User: Which surface of the target does this binder cover? The target is a polymerase beta nucleotidyltransferase domain-containing protein from the Patescibacteria group, and the binder is a 94-residue minibinder.
Target sequence: MKTTNPPTGRQKFKIAKIAKRFQLKLIVIFGSFADGKNRKDSDLDIAVLGFKEVSFKEQIGLTNELSHLFSKNVDLSVLNKANPLLLFEASKKPILLYGSREEFLKFKLYAFNAYNDYAPYFAMEKNLNKKIISAYAN
Starting design: MSEELREKIYKARDKHFEVSDEAAERAAEKLGEEKLAEIIEDIAETVRKSVKEQVSIFMDEDDEDEEELERIFSEIRKEARERAERRVREVKRR

A model of the two together, with the target as the first chain:
Amino acid sequence: MKTTNPPTGRQKFKIAKIAKRFQLKLIVIFGSFADGKNRKDSDLDIAVLGFKEVSFKEQIGLTNELSHLFSKNVDLSVLNKANPLLLFEASKKPILLYGSREEFLKFKLYAFNAYNDYAPYFAMEKNLNKKIISAYAN
Amino acid sequence: MSEELREKIYKARDKHFEVSDEAAERAAEKLGEEKLAEIIEDIAETVRKSVKEQVSIFMDEDDEDEEELERIFSEIRKEARERAERRVREVKRR
């Protein structure tokens, strides 16, 4: 990641232990922190993909452990059963903290395909609806 | 540029053309011709931007690909505009 130091060897080890304890396939940083547009007080957006569903109690524990590790408030997202927009946002140039290259590629392909059916409708609605509605109403 | 990236671009492009054709049709049904020229350009640019954003998850920082990619996105924009113009003419002709 261009504006964030990569995790240290100690951080990598701790991240791997967390991932194994919570049975995670992937841990990524995404959002403003990953694209270098974060502010000093920005929350750290972290997304996780589990081998199984991540319970609410597990999410709280995971958020606490990651917040401690990075000394920042973590905004945790769970990618299991996430909507297509969240999947896409988490795949846009994330920082890979944990997970094999193969699992990461599988995730990106899944996100692309899930968003593909949605992307053009979202784009047309977002960018054109105001202009069409305004022209129609006036 | 890899064949896999090219395939993803064209997959996204084709889905966007289906939707942008519909958008052009709706605009032609609702709006007078004096407003349609701007809407057609907006549709074309929306397709270009959205396809580019969608495939960005696979894009590397490869200088060799950058010019070719921008040429492809420009061609997608041009085709989206031509498709939208065609749909508008078809709707207004009836």

Reply: A mostly helical surface. Its middle is greasy and aromatic, with the target's Phe88, Phe112, Tyr115, Pro120, Tyr121 and Met124, and positive charges sit around it: Lys92, Arg101, Lys108 and Lys131. The binder lays two helices across this. Helix 1 runs past Phe112, Asn116 and Pro120, and helix 2 covers ground from Lys131 to Phe88 and Lys108. Structures and binding effects alike are computed here, not measured, and they may be wrong.

User: Take the starting design as the baseline. The first variant has three swaps: Glu22 to Phe, Asp42 to Asn and Glu61 to Leu. Glu22, on helix 1, just grazes the target's Tyr121. Asp42, on helix 2, lies against the target's Lys131 and forms a salt bridge with it. Glu61, in a loop, has no steady contact. What would you expect the three to do to the strength of binding, if anything?

Reply: Probably weaken it, and by a lot, so the baseline stays. The model can't place this variant on the target with confidence, so there are no new contacts to read. One plausible contributor is Asn42, which is neutral and can't keep the salt bridge to Lys131, but the three swaps came together and none can be singled out.

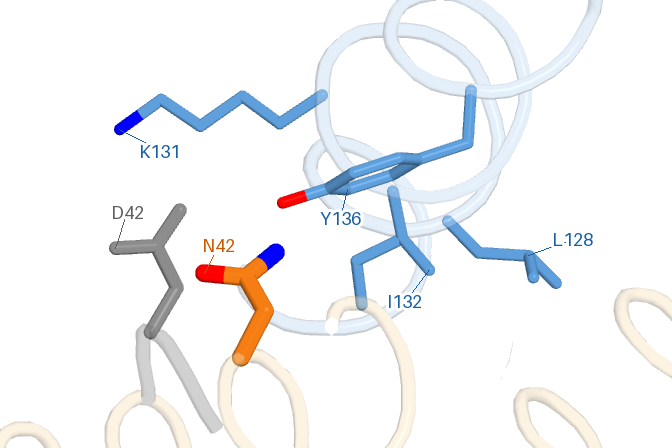
Binder swap Asp42 to Asn, with the old side chain in gray, the new one in orange and the target's Leu128, Lys131, Ile132 and Tyr136 in blue. In every panel, a dashed line is a polar contact in that particular model; a bond that most other predictions lack is treated as absent in the text.

User: Same baseline, with Ala12 to His, Ile43 to Tyr and Ile57 to Asp. Ala12, on helix 1, brushes the target's Phe112 and Asn116. Ile43, on helix 2, brushes Met124 and Leu128. Ile57, further along helix 2, sits against Ser91, Lys92, Lys108 and Phe112, and its backbone hydrogen-bonds to Lys108. Does this set favour binding or disfavour it?

Reply: It strongly disfavours it, as modelled, and the baseline is kept. The predicted complex loses its definite arrangement. Asp57 would put a charge where a greasy side chain had met Phe112, which may hurt, though the two nearby lysines could have welcomed it. The prediction doesn't say which swap matters most.

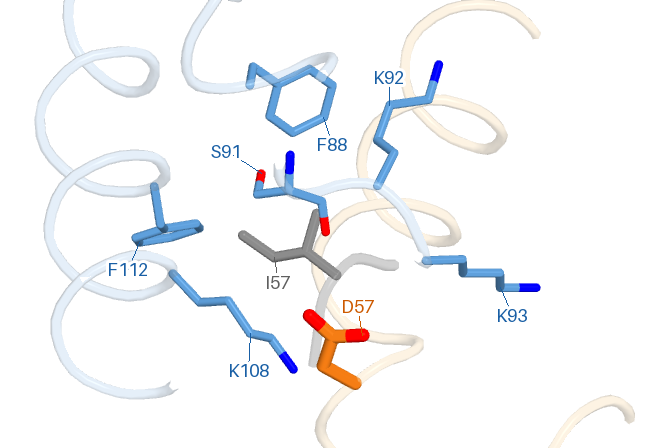
Binder swap Ile57 to Asp, laid onto the earlier design's pose, near the target's Phe88, Ser91, Lys92, Lys93, Lys108 and Phe112.

User: Now a single swap on that baseline, His16 to Tyr. His16 is on helix 1 and rests on the target's Pro120. Is it something I'd regret ordering, binding-wise?

Reply: Probably; predicted binding gets much worse, and the baseline doesn't move. This swap is alone, so the loss belongs to it. No reliable pose comes out, so the contacts can't show why. Tyrosine is bulkier than histidine, and there may be too little room for it beside Pro120.

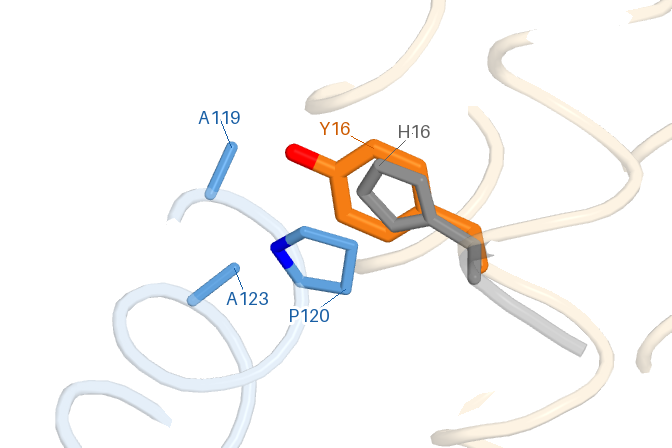
Binder swap His16 to Tyr, near the target's Ala119, Pro120 and Ala123.

User: The next variant pairs Gln54 to Trp with Ile57 to Trp, both on helix 2. Gln54 touches the target's Phe112 and hydrogen-bonds to Asn116. Ile57 has the contacts you've heard: Ser91, Lys92, Lys108 and Phe112. Does the pair tend to improve or spoil binding to the target?

Reply: It tends to spoil it, with a large predicted drop, so the baseline remains. The model finds no dependable placement for the pair. An aromatic surface might seem to invite tryptophan, but two such large side chains close together may simply not fit. Which one does more harm is unknown.

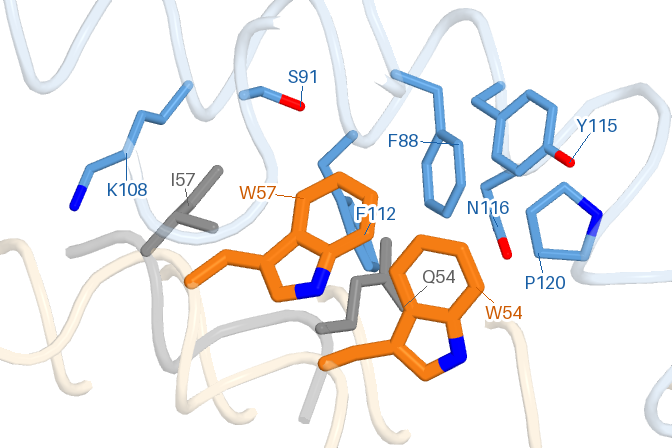
Binder swaps Gln54 to Trp and Ile57 to Trp, near the target's Phe88, Ser91, Lys108, Phe112, Tyr115, Asn116 and Pro120.

User: Still on the starting baseline: Ala12 to Leu, His16 to Phe and Glu61 to Trp. Ala12 grazes the target's Phe112 and Asn116, His16 rests on Pro120, and Glu61 touches nothing steadily. Is this a favourable change for binding the target?

Reply: No, unfavourable, and heavily so in the prediction. The baseline holds. Once again the binder has no trustworthy position on the target. All three new side chains are larger and greasier than the old ones, and the added bulk on helix 1 may crowd the interface, but the swaps can't be told apart here.

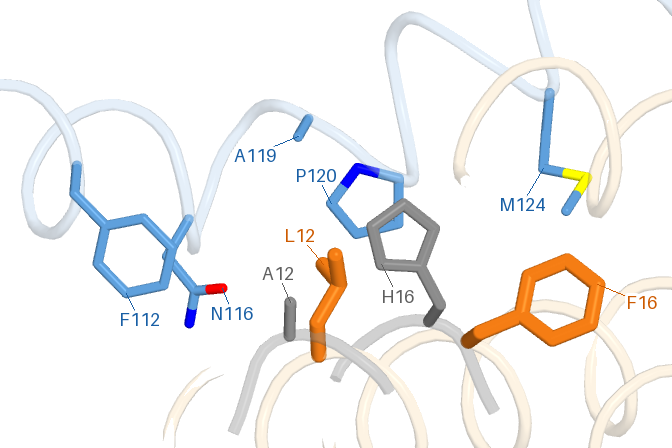
Binder swaps Ala12 to Leu and His16 to Phe, laid onto the earlier design's pose, near the target's Phe112, Asn116, Ala119, Pro120 and Met124.

User: Next, Leu31 to Asn with Glu53 to Arg. Leu31, in the loop between the helices, touches the target's Ala135. Glu53, on helix 2, lies against Phe88 and forms a salt bridge with Lys92. Does the pair raise, lower or preserve binding?

Reply: It lowers it, by a wide predicted margin, and the baseline is unchanged. The pose falls apart in the model. Arg53 would bring a positive charge towards the target's Lys92, where like charges repel, and that is a reasonable suspect. Asn31 came with it, so the blame isn't settled.

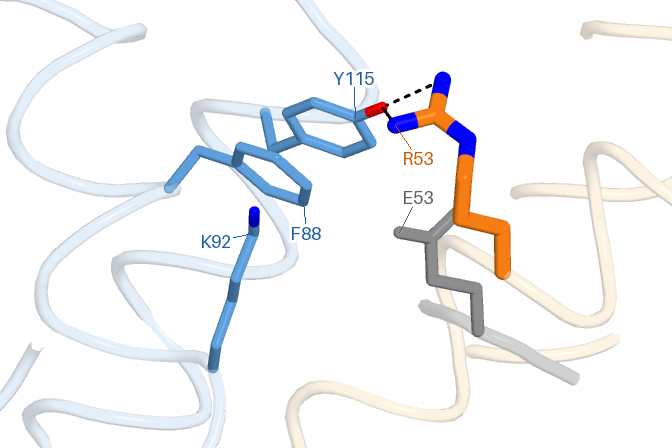
Binder swap Glu53 to Arg, near the target's Phe88, Lys92 and Tyr115.

User: On the same baseline, Leu31 to Thr and Ile57 to Thr. Leu31 touches Ala135 of the target, and Ile57 covers Ser91, Lys92, Lys108 and Phe112 while its backbone bonds to Lys108. What would you expect these two to do to the strength of binding, if anything?

Reply: Probably strengthen it, by a clear step, so this variant becomes the baseline. Thr57 now hydrogen-bonds through its side chain to the backbone of the target's Ser91 and still lies against Lys108. Thr31 only grazes Ala135, and the binder's Lys30 loses its contact with Tyr136. A small side chain that is partly polar may suit the mixed surface around Ser91, but the gain belongs to the pair.

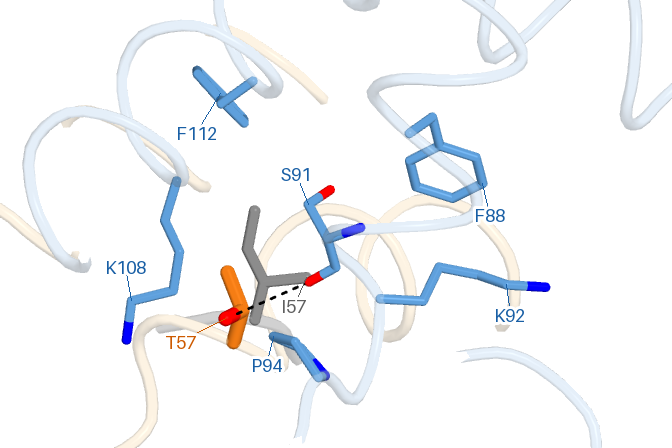
Binder swap Ile57 to Thr, near the target's Phe88, Ser91, Lys92, Pro94, Lys108 and Phe112.

User: From this new baseline, one swap: Gln54 to Met. Gln54 touches the target's Phe112 and hydrogen-bonds to Asn116. Does it favour binding or disfavour it?

Reply: It favours it, with a large predicted gain, and it is carried forward. The swap stands alone, so the credit is its own. Met54 reaches Phe112, Tyr115, Asn116 and Ala119, and the backbone of the binder's Lys30 now hydrogen-bonds to Tyr136. The likely reason is that a greasy, flexible side chain suits this largely nonpolar patch better than glutamine does, even at the cost of a hydrogen bond.

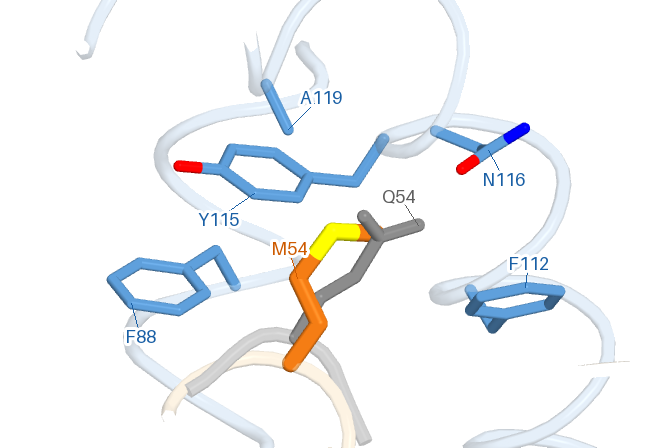
Binder swap Gln54 to Met, near the target's Phe88, Phe112, Tyr115, Asn116 and Ala119.

User: On the Met54 baseline, three swaps: Lys8 to Asn, Thr31 to Met and Asp60 to Glu. Lys8, early in helix 1, touches the target's Phe112. Thr31 grazes Ala135 and Tyr136. Asp60, in the loop after helix 2, forms a salt bridge with Arg101. Is this something I'd regret ordering, binding-wise?

Reply: No, predicted binding improves plainly, and all three become part of the baseline. Glu60 now pairs with both Arg101 and Lys108 and touches Leu105. Asn8 keeps Phe112, while Met31 only skims Lys131 and Ala135. The binder's Lys15 gains Asn116, and Glu53 gives up its salt bridge with Lys92. Glutamate's extra length probably helps it meet two positive charges, but the gain is shared among three swaps.

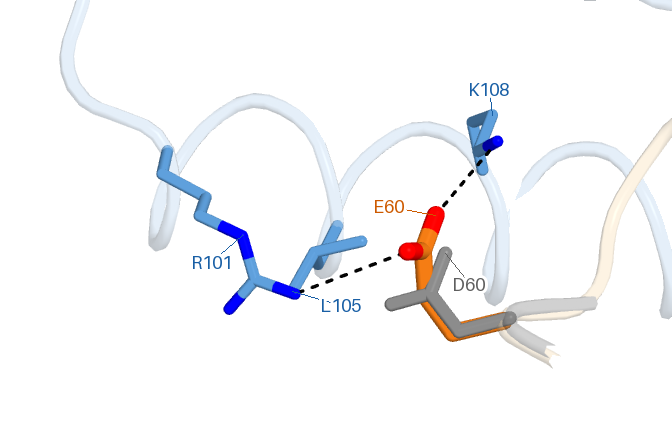
Binder swap Asp60 to Glu, near the target's Arg101, Leu105 and Lys108.

User: Against that baseline, Lys11 to Arg and Glu22 to Gln, both on helix 1. Lys11 hydrogen-bonds to the target's Asn113, and Glu22 brushes Tyr121. Does the pair tend to improve or spoil binding?

Reply: It tends to spoil it, and the predicted loss is large, so the baseline stays put. The contacts don't explain this, because the model gives no firm pose. Arginine has lysine's charge, so a change of charge at position 11 can't be the cause. Its larger head group might fit less well, or the fault may lie with Gln22.

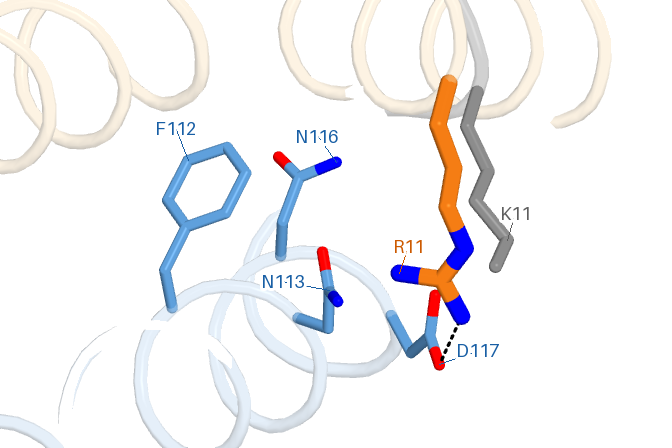
Binder swap Lys11 to Arg, near the target's Phe112, Asn113, Asn116 and Asp117.

User: A single swap on the same baseline: Lys35 to Glu. Lys35 is near the start of helix 2 and has no steady contact with the target. Is it favourable for binding?

Reply: No, unfavourable, with a large predicted loss, and the baseline is kept. Glu35 touches nothing steadily either. Elsewhere, the binder's Asp42 no longer lies against Lys131, and Glu60 loses Arg101 and Leu105, while Val19 gains Met124. The swap reverses a charge, but why that should disturb residues so far along the chain isn't clear from the contacts.

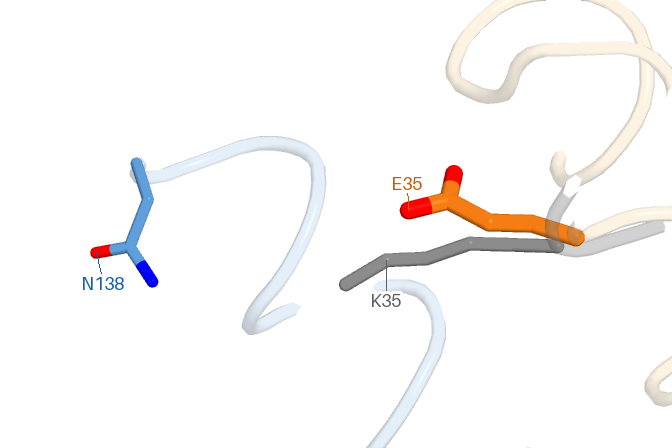
Binder swap Lys35 to Glu, near the target's Asn138.

User: Next, Ala12 to Gln, His16 to Ala and Thr57 to Ser. In this baseline Ala12 rests on the target's Phe112, His16 on Ala119 and Pro120, and Thr57 on Phe88, Ser91 and Lys92. Does the set raise, lower or preserve binding?

Reply: It lowers it, steeply in the prediction, so the baseline stands. No pose can be relied on. Ala16 is much smaller than histidine and may leave Pro120 poorly covered. Ser57 also drops a methyl group, and Gln12 adds bulk, so the cause stays open.

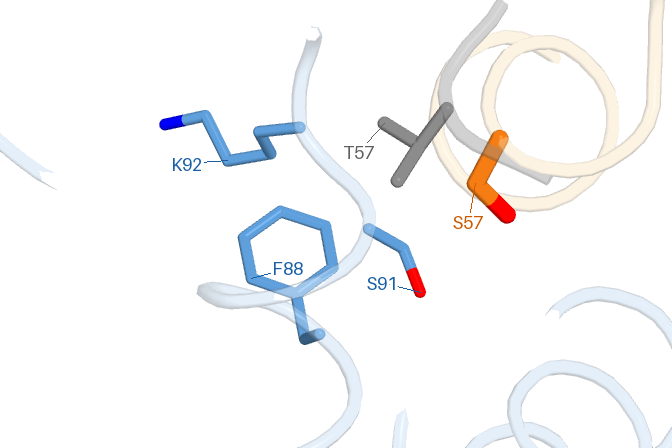
Binder swap Thr57 to Ser, laid onto the earlier design's pose, near the target's Phe88, Ser91 and Lys92.

User: Same baseline, with Asn8 to Asp, Ala12 to Arg and Ile43 to Asn. Asn8 and Ala12 both touch the target's Phe112, and Ile43 touches Leu128. What would you expect them to do to the strength of binding, if anything?

Reply: Probably weaken it, by a large amount, leaving the baseline as it was. The modelled complex is too uncertain to show new contacts. Each swap brings charge or polarity to a spot that meets a greasy target residue, which is a likely handicap, though its share at each position is unknown.

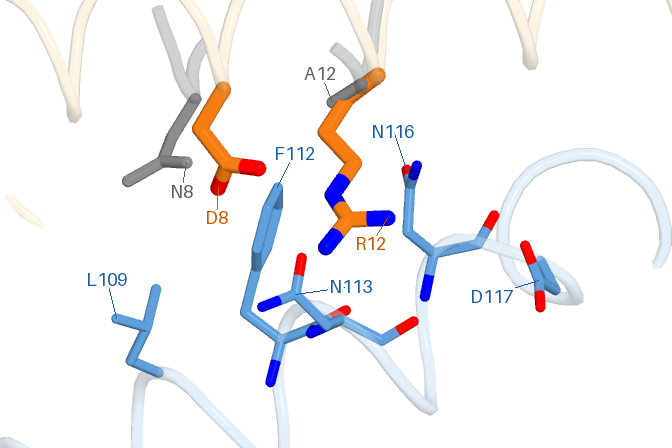
Binder swaps Asn8 to Asp and Ala12 to Arg, laid onto the earlier design's pose, near the target's Leu109, Phe112, Asn113, Asn116 and Asp117.

User: Now Ala12 to Leu by itself, on that baseline. Ala12 rests on the target's Phe112. Does it favour binding or disfavour it?

Reply: It disfavours it, by a plain predicted margin rather than a large one, and the baseline remains. Leu12 merely grazes Phe112 and Asn116. Around it, the binder's Asn8 loses Phe112 and Lys11 loses its hydrogen bond to Asn113. Lys15 gains a salt bridge with Asp117, and Thr57 a backbone hydrogen bond to Lys108, but these don't make up for it. Leucine is probably too big here, pushing its neighbours out of place.

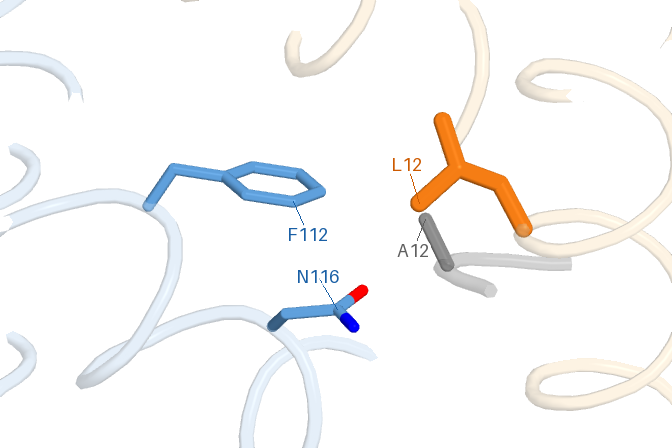
Binder swap Ala12 to Leu, near the target's Phe112 and Asn116.

User: Another triple on the baseline: Asn8 to Trp, Phe58 to Asp and Glu60 to Tyr. Asn8 touches the target's Phe112. Phe58, at the end of helix 2, covers Phe88, Ser91, Ala111, Phe112 and Tyr115. Glu60 pairs with Arg101 and Lys108 and touches Leu105. Is this something I'd regret ordering, binding-wise?

Reply: Probably; predicted binding gets much worse, and the baseline is retained. The model offers no convincing pose. The set trades an aromatic ring for a charge among aromatic neighbours, and a negative charge for a neutral ring beside two positive ones. Either could be costly, but they weren't tried apart.

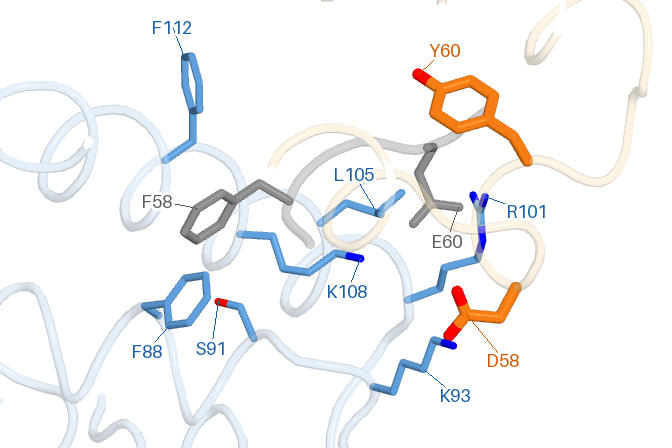
Binder swaps Phe58 to Asp and Glu60 to Tyr, laid onto the earlier design's pose, near the target's Phe88, Ser91, Lys93, Arg101, Leu105, Lys108 and Phe112.

User: On the same baseline, Thr57 to Ile, Phe58 to Leu and Glu60 to Asp. Thr57 touches the target's Phe88, Ser91 and Lys92, Phe58 covers Phe88, Ser91, Ala111, Phe112 and Tyr115, and Glu60 holds Arg101, Lys108 and Leu105. Does this set tend to improve or spoil binding?

Reply: It tends to spoil it, plainly but not drastically in the prediction, and the baseline is unchanged. Ile57 adds Ala111 and Phe112 to its contacts, and the binder's Glu53 regains its salt bridge with Lys92. Against that, Leu58 keeps only Phe112 and adds Leu109, and Asp60 keeps only Lys108. Away from the swaps, His16 loses Ala119, Asp42 no longer lies against Lys131, and Met59 loses Phe112. The smaller side chains at 58 and 60 may cover less than the old ones did.

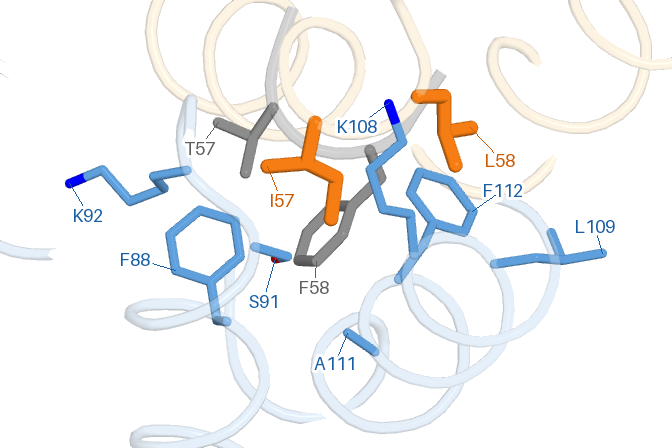
Binder swaps Thr57 to Ile and Phe58 to Leu, near the target's Phe88, Ser91, Lys92, Lys108, Leu109, Ala111 and Phe112.

User: So which design comes out best?

Reply: The baseline used since the Asn8, Met31 and Glu60 swaps. It differs from the start at five positions, Asn8, Met31, Met54, Thr57 and Glu60, and is predicted to bind far better than the start.
Final design: MSEELRENIYKARDKHFEVSDEAAERAAEKMGEEKLAEIIEDIAETVRKSVKEMVSTFMEEDDEDEEELERIFSEIRKEARERAERRVREVKRR

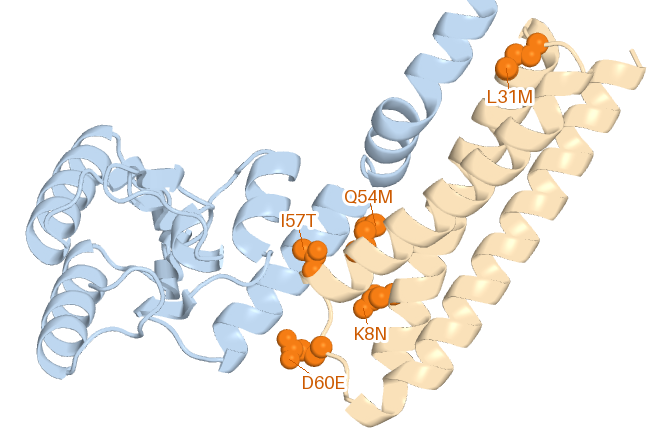
The whole final complex, with the target in pale blue, the binder in pale orange and the side chains that differ from the start as orange spheres.

User: What does this target want from a binder, then?

Reply: The predictions favor a greasy, well-fitted centre with charges matched at the edges. The clearest lesson is at binder position 54, where methionine alone brings a large predicted gain against the target's Phe112, Tyr115 and Ala119. Phe58 covers the same aromatic patch, and both sets that replace it do worse, though always with other swaps.

Helix 1 needs restraint. Position 12 should stay small, since leucine alone is predicted to be harmful and every other replacement sits in a losing set. Position 16 favors histidine against Pro120. Tyrosine alone costs a lot in the prediction, and phenylalanine and alanine fare badly in company.

Position 57 seems to suit threonine near Ser91, but every swap there came with others. Isoleucine makes more contacts in the last variant, yet that set is predicted to bind less well, so more contact isn't always better.

At the rim, acidic side chains suit the target's positive ones: Glu60 for Arg101 and Lys108, and Asp42 for Lys131. The evidence comes from combined swaps, so it is suggestive only. Lys35 is worth keeping, although it touches nothing and the reason is unclear. Position 31 looks tolerant, since threonine and methionine both appear in winning sets. What to avoid is bulk beside Phe112 and Pro120 on helix 1, charge in the greasy centre, and positive charge facing the target's lysines.